Researcher: The target is a DUF1904 domain-containing protein from Entomoplasmatales, possibly a single domain of it: MPIIKFSGVTQQRVEEYAKKIDEIAELIVAKSENIMFIYEGSKIYPIKDGQSSIYISVEWMSRVDKEQLLTNHLVNFFKNDSDKVGVFFTDMNNKWYMNGNKIG

The starting binder is a nanobody: QVQLVESGGGLVQAGGSLRLSCAASGFTFIKGVFYWYRQAPGKEREWVAAITTLFGVKEYADSVKGRFTISRDNAKNTVYLQMNSLKPEDTAVYYCYVETEGKYWGQGTQVTVSA

Predicted structure:
Amino acid sequence: MPIIKFSGVTQQRVEEYAKKIDEIAELIVAKSENIMFIYEGSKIYPIKDGQSSIYISVEWMSRVDKEQLLTNHLVNFFKNDSDKVGVFFTDMNNKWYMNGNKIG
Amino acid sequence: QVQLVESGGGLVQAGGSLRLSCAASGFTFIKGVFYWYRQAPGKEREWVAAITTLFGVKEYADSVKGRFTISRDNAKNTVYLQMNSLKPEDTAVYYCYVETEGKYWGQGTQVTVSA
């Protein structure tokens, strides 16, 4: 179950990206209902030349062969918001629980 | 049995063009991701391009962006790689790979770009 957290961008931009959920699900071989997009109301420092970095954290059951595909999709969308779009992947390693039940 | 058959490889001079095809057989074309990979002698296999079947999201490695175009014909269960402005560095065996409910590799097609 992929969790995608966005820092350094506006809520509106995250909502716009999230509208692509069905094509993202196809790209990473996931069900749309199993993807979470999380907006963080955060600022990232330093700010240089009027521009802040964007940080995107992806927690998922590891899909190493999909990392570059999802990264490209994210960067292509957010490159107009910042020259620095960072994407970091963390493996859930079967430690994901929902309503008290282990689901992955 | 699912099979992927690449075709369209060959010998071409630098600056030339080739169009590779990957025909899938043994299943009805469904939701999936098709890839082109390539492997030069003595090097690791590297990703070149990908396309999703339903939404048609296209992705390219930096080394081929602007020169190569991936496309699909879902009615024929076929994916294409149009390779323009070919360079000697593009010389490799090109492999089709698909991930759907399973993972399947083609046997590869040789592309040789002479100076």

Where does it sit?

Modeller: Its CDR1 and CDR2 loops meet a helical stretch of the target carrying D22, E23, E26 and L27. The binder also reaches a second helical stretch, with target D65, K66, L69, N72 and H73, and its CDR3 touches target V29 in a loop. Numbering is sequential along each chain and follows no antibody scheme. All structures and binding effects here are computed, and none is measured in a laboratory.

Researcher: Take the start as our baseline. In CDR3, binder Y97 grazes target D65, while binder E99 touches target V29, sits near the like-charged D65 and forms a salt bridge with K66. Should Y97R with E99F bind worse?

Modeller: Yes, it is predicted to bind worse, so the baseline stays. Binder R97 forms a salt bridge with target D65, and F99 rests against target D65 and K66. The new charge pair may not repay the loss of the old one, but the two mutations cannot be separated here.

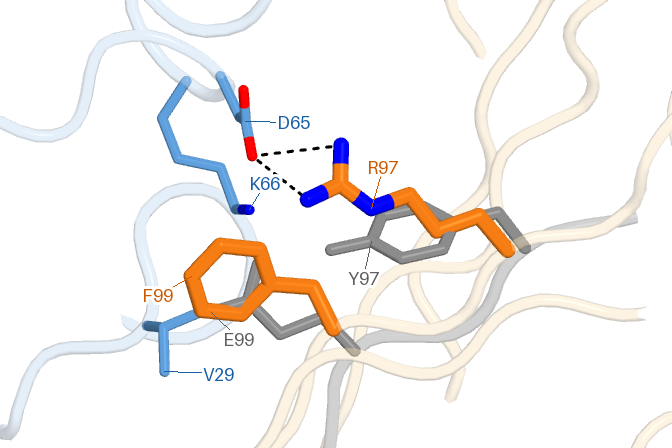
Y97R and E99F beside target V29, D65 and K66, with old side chains gray, new ones orange and target residues blue. These views use one predicted model apiece and draw its polar contacts as dashes; a bond that most other predictions lack is treated as absent in the text.

Researcher: Binder K31 in CDR1 lies against target E26, and binder T52 in CDR2 against target E26 and L27. Assume K31E and T52W are introduced. Is binding predicted to drop?

Modeller: Yes, it is predicted to drop sharply, and we keep neither. No reliable pose emerges. An acid beside target E26 could be repelled, and tryptophan could be too bulky for threonine's place.

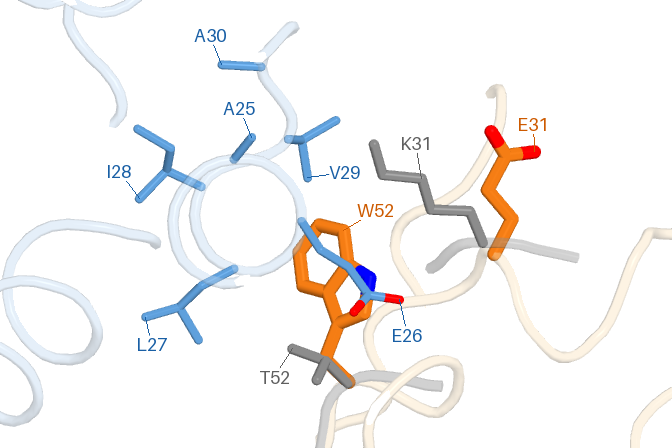
K31E and T52W laid onto the earlier design's pose, with target A25, E26, L27, I28, V29 and A30.

Researcher: Binder V33 in CDR1 touches target L27. Binder F55 in CDR2 covers target D22, E23 and E26, with a backbone hydrogen bond to E26. How does V33I with F55Y fare?

Modeller: It fares better in the predictions and becomes the baseline. Binder I33 reaches target K66 as well as L27, while Y55 keeps the phenylalanine's contacts. Binder A50 loses touch with target L69, and binder E99 with target V29. Isoleucine's extra reach may help, though neither mutation is tested alone.

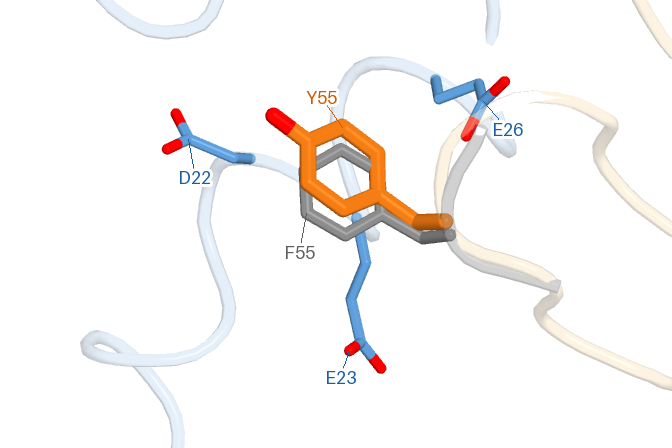
F55Y beside target D22, E23 and E26.

Researcher: Binder K31 now only brushes target E26, and Y55 lies across target D22, E23 and E26. Would K31R with Y55K improve the design?

Modeller: No, it is a predicted setback, and is dropped. Binder R31 touches target E26 and hydrogen-bonds to the backbone of target A25 and A30, while K55 keeps the tyrosine's partners. Lysine looks suited to an acidic patch, but a broad ring may cover those side chains better than a flexible chain does.

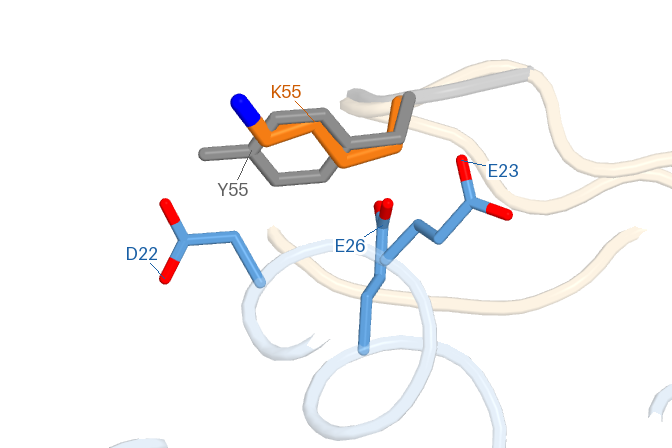
Y55K beside target D22, E23 and E26.

Researcher: Binder T52 hydrogen-bonds to target E26 and nestles against E26 and L27. Should T52S bind worse than the baseline?

Modeller: Yes, modelled binding is worse, so threonine stays. Serine keeps the hydrogen bond and the contact with target E26 but no longer reaches L27. That suggests threonine's methyl group supplies a useful hydrophobic contact.

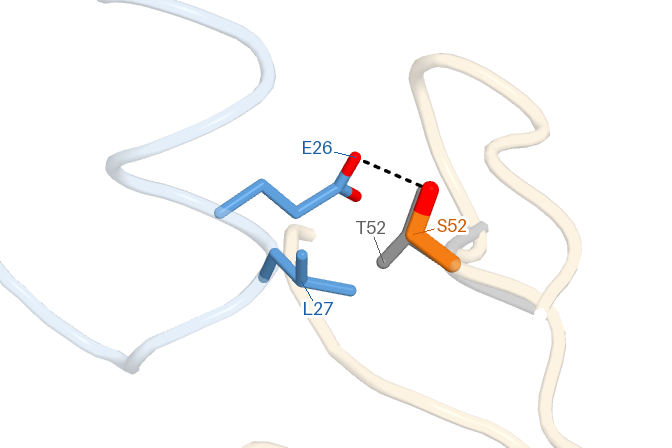
T52S beside target E26 and L27.

Researcher: In CDR2, binder Y55 covers the target's acidic patch and V57 touches target E23 and L27. With Y55H and V57Y, is binding predicted to drop?

Modeller: Yes, it is predicted to fall, and the baseline holds. Binder H55 lies against target D22 and E23 and adds a hydrogen bond to E26 alongside the backbone one. Binder Y57 keeps valine's partners and adds target H73. These contacts do not explain the decline, and either mutation could be responsible.

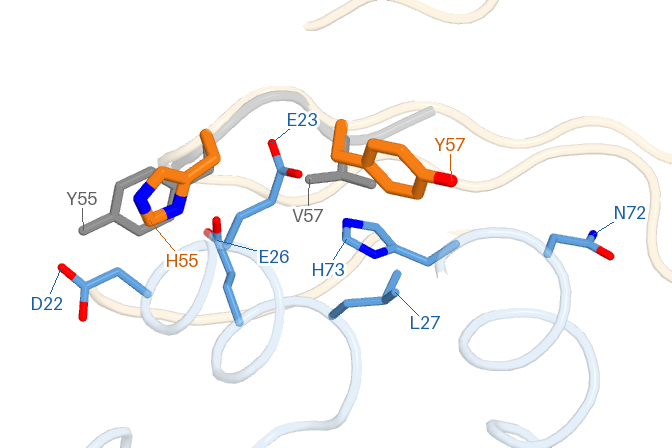
Y55H and V57Y beside target D22, E23, E26, L27, N72 and H73.

Researcher: Y55A removes the binder's ring from target D22, E23 and E26. How does that design fare?

Modeller: It fares far worse in the predictions, with no dependable pose, so Y55 stays. As this is a lone mutation, it points to the side chain at binder position 55 as a major support. A methyl group probably covers too little of the helix.

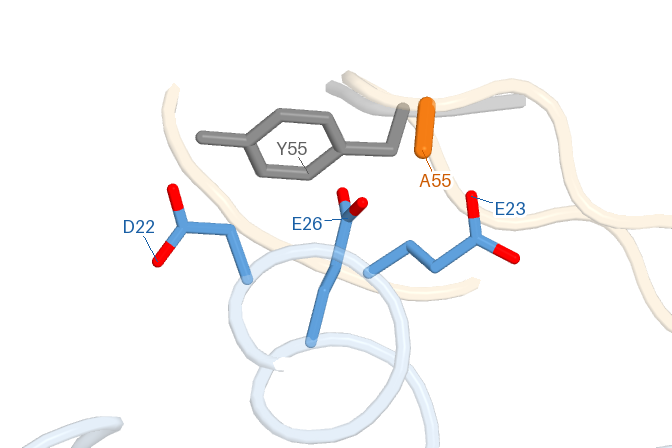
Y55A beside target D22, E23 and E26.

Researcher: Binder Y35 in CDR1 hydrogen-bonds to target K66 and touches L69, while binder T100 in CDR3 has no lasting contact. Would Y35M with T100S be an improvement?

Modeller: Yes, a predicted improvement, and both join the baseline. Binder M35 lies along target K66, and S100 just grazes target V29. Binder G32 gains a backbone hydrogen bond to target E26 and E99 regains target V29, while I33 loses target K66. Flexible methionine may let the loops settle differently, but the credit belongs to the pair.

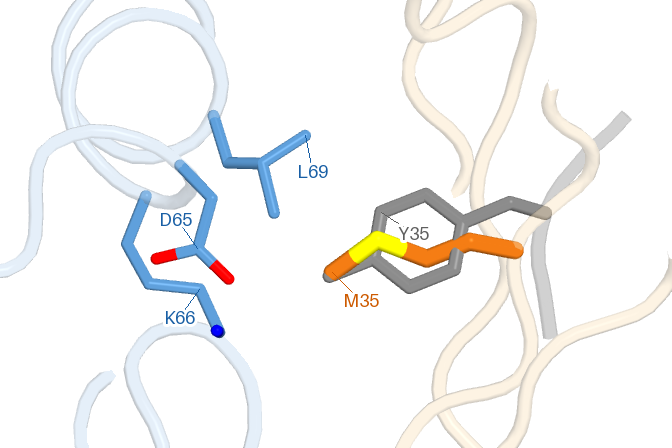
Y35M beside target D65, K66 and L69.

Researcher: Binder Y55 still spans target D22, E23 and E26. Should reversing that mutation, with Y55F, weaken binding?

Modeller: No, it is expected to bind about as well as the baseline, which we keep. Phenylalanine makes the same contacts, including the backbone hydrogen bond to target E26. The hydroxyl seems dispensable, which hints that V33I drove the earlier gain, although the surrounding design has changed.

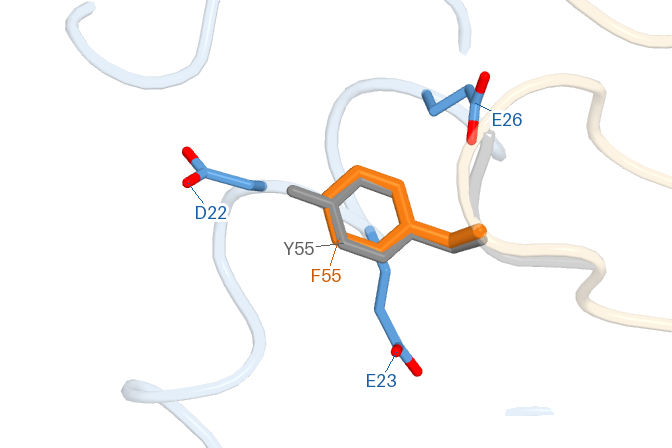
Y55F beside target D22, E23 and E26.

Researcher: Binder E99 touches target V29 and pairs with K66, close to the negative D65. Assume E99H is introduced. Is binding predicted to drop?

Modeller: No, it is predicted to stay level, and E99 remains. Histidine keeps target V29 and hydrogen-bonds to K66. Binder G32 loses its bond to target E26, and M35 its contact with target K66. Relief from repulsion by target D65 may offset these losses and that of the salt bridge.

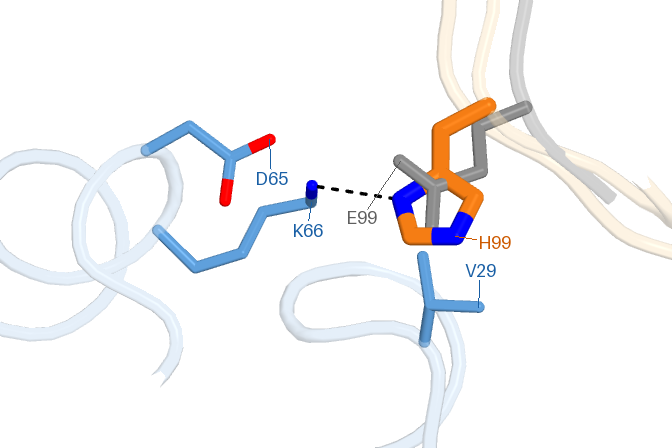
E99H beside target V29, D65 and K66.

Researcher: How does E99Y fare, replacing the same binder glutamate beside target V29, D65 and K66?

Modeller: Its computed binding is far worse, so it is set aside. Tyrosine rests against target V29 and K66 with no salt bridge or hydrogen bond. Binder I33 regains target K66, and G32 loses its bond to target E26. Histidine loses that G32 bond too without a net penalty, so the likelier cause is the larger ring or the missing polar link to target K66.

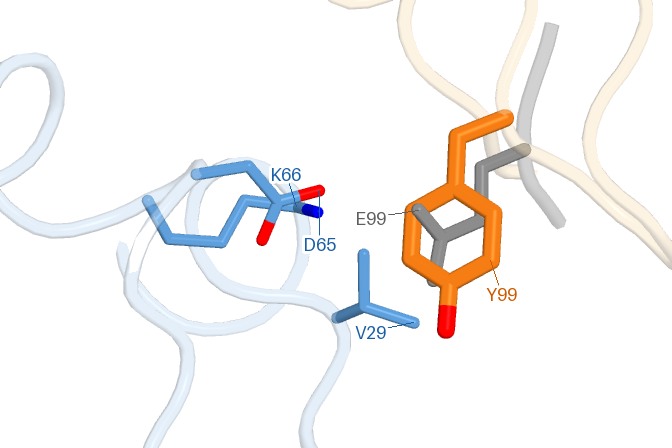
E99Y beside target V29, D65 and K66.

Researcher: Y55G deletes the binder side chain that lies over target D22, E23 and E26. Would it improve on the baseline?

Modeller: No, it is a large predicted setback, and we keep tyrosine. Glycine makes only faint contact with target E26, and the backbone hydrogen bonds to it from binder positions 55 and 32 both vanish, though binder V57 picks up target H73. As with alanine, lost coverage is the probable cause, and glycine may also loosen the loop.

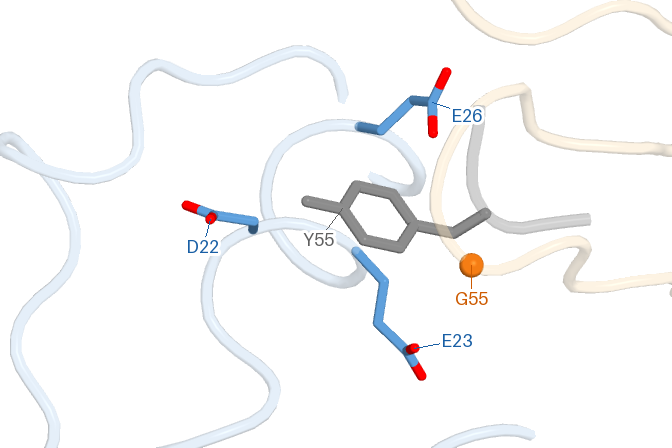
Y55G beside target D22, E23 and E26.

Researcher: Consider Y55N with E99W, changing both the binder's ring on the acidic patch and its salt bridge to target K66. Should that bind worse?

Modeller: Yes, it is predicted to bind far worse, and neither is kept. The pose is too uncertain to read contacts from. The result fits the single mutations, where small residues at binder position 55 and a large ring at 99 are each disfavored.

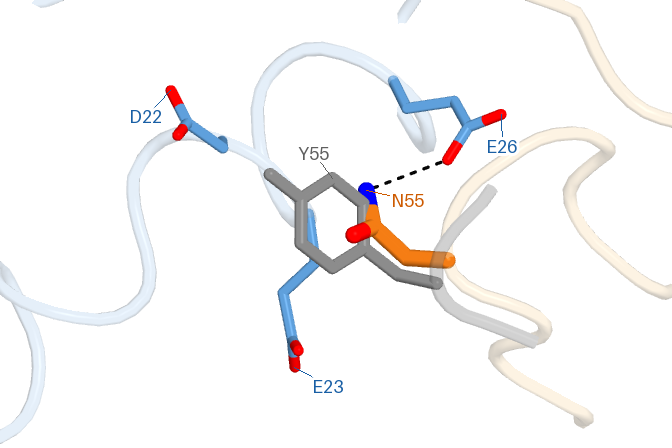
Y55N beside target D22, E23 and E26.

Researcher: Binder T53 in CDR2 hydrogen-bonds to target E26. If T53I is introduced, is binding predicted to drop?

Modeller: No, it is predicted to rise, and this becomes the baseline. Isoleucine has no hydroxyl, but it bonds to target E26 through its backbone. Binder I33 loses its contact with target L27. The contacts do not account for the gain; perhaps isoleucine favors a loop shape that presents the backbone well.

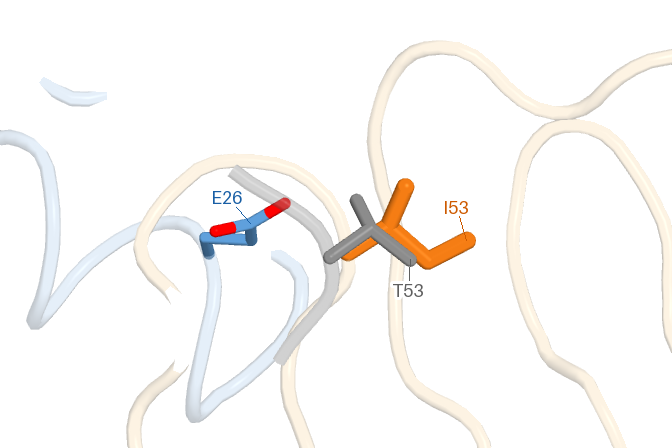
T53I beside target E26.

Researcher: Binder Y55 still covers target D22, E23 and E26, and E99 still meets target V29 and K66. How does Y55F with E99D fare?

Modeller: It fares about equally in the predictions, so the baseline is unchanged. Binder F55 keeps the ring's contacts, and D99 keeps target V29 and the salt bridge to K66, still near D65. Binder M35 loses target K66. Both mutations appear to preserve the chemistry that matters.

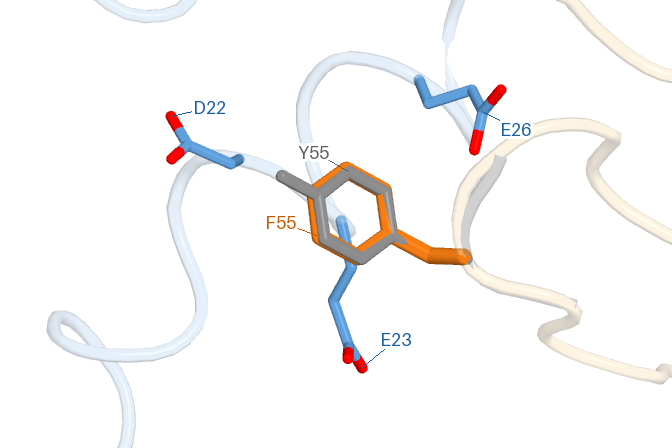
Y55F beside target D22, E23 and E26.

Researcher: In CDR2, binder A50 now touches target L69, while T52 hydrogen-bonds to target E26 and lies against E26 and L27. Would A50E with T52D improve the design?

Modeller: No, it is a large predicted setback with no trustworthy pose, and is discarded. Glutamate may bury a charge against the hydrophobic target L69, and aspartate may repel target E26. Either could be enough.

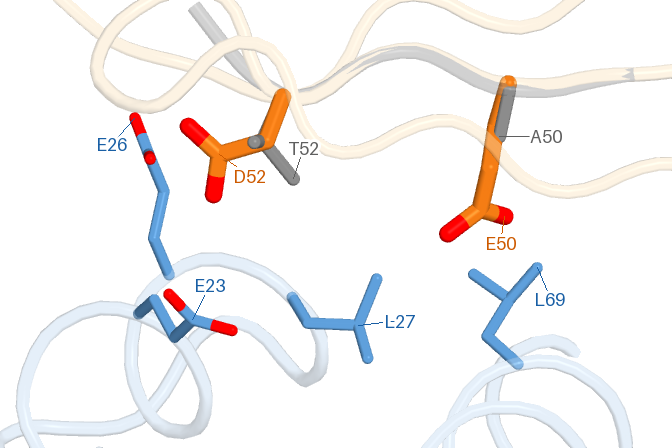
A50E and T52D laid onto the earlier design's pose, with target E23, E26, L27 and L69.

Researcher: Which design is best overall?

Modeller: The one carrying V33I, Y35M, T53I, F55Y and T100S. It is predicted to bind far better than the start, and its interface is modelled with confidence. Its sequence is: QVQLVESGGGLVQAGGSLRLSCAASGFTFIKGIFMWYRQAPGKEREWVAAITILYGVKEYADSVKGRFTISRDNAKNTVYLQMNSLKPEDTAVYYCYVESEGKYWGQGTQVTVSA

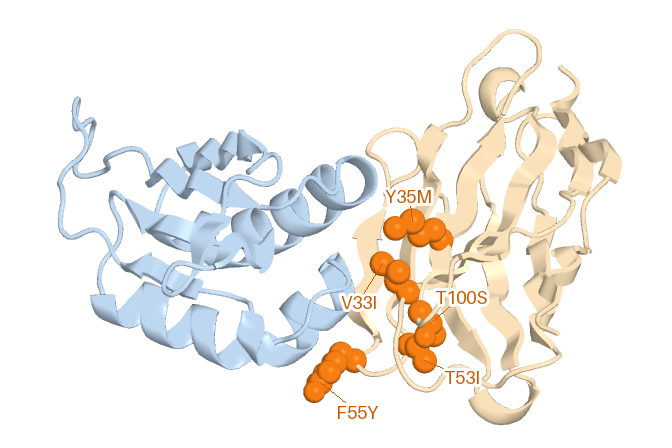
The whole final complex, with the target pale blue, the binder pale orange and side chains that differ from the start as orange spheres.

Researcher: What does this target want from a binder?

Modeller: The predictions favor a binder built around target E26, which takes backbone hydrogen bonds from binder G32, I53, L54 and Y55 and another hydrogen bond from T52. At binder position 52 they favor threonine, which also reaches target L27, and at 53 isoleucine over threonine. At 55 they favor tyrosine or phenylalanine, spread over target D22, E23 and E26.

On the other helical stretch, they favor a polar partner for target K66 at binder position 99: glutamate, aspartate or histidine. Binder M35, A50 and the framework residue W47 gather around target L69, with W47 also touching target Q68, and binder E59 hydrogen-bonds to target N72. Binder W47 and E59 are never varied, and I33, M35 and S100 all arrive in paired mutations, so their individual worth is uncertain.

The predictions disfavor small residues at binder position 55, large rings at 99 and serine at 52. Paired mutations also caution against lysine at 55, bulk at 52 and acids at 31, 50 or 52. Extra contacts alone do not ensure better predicted binding.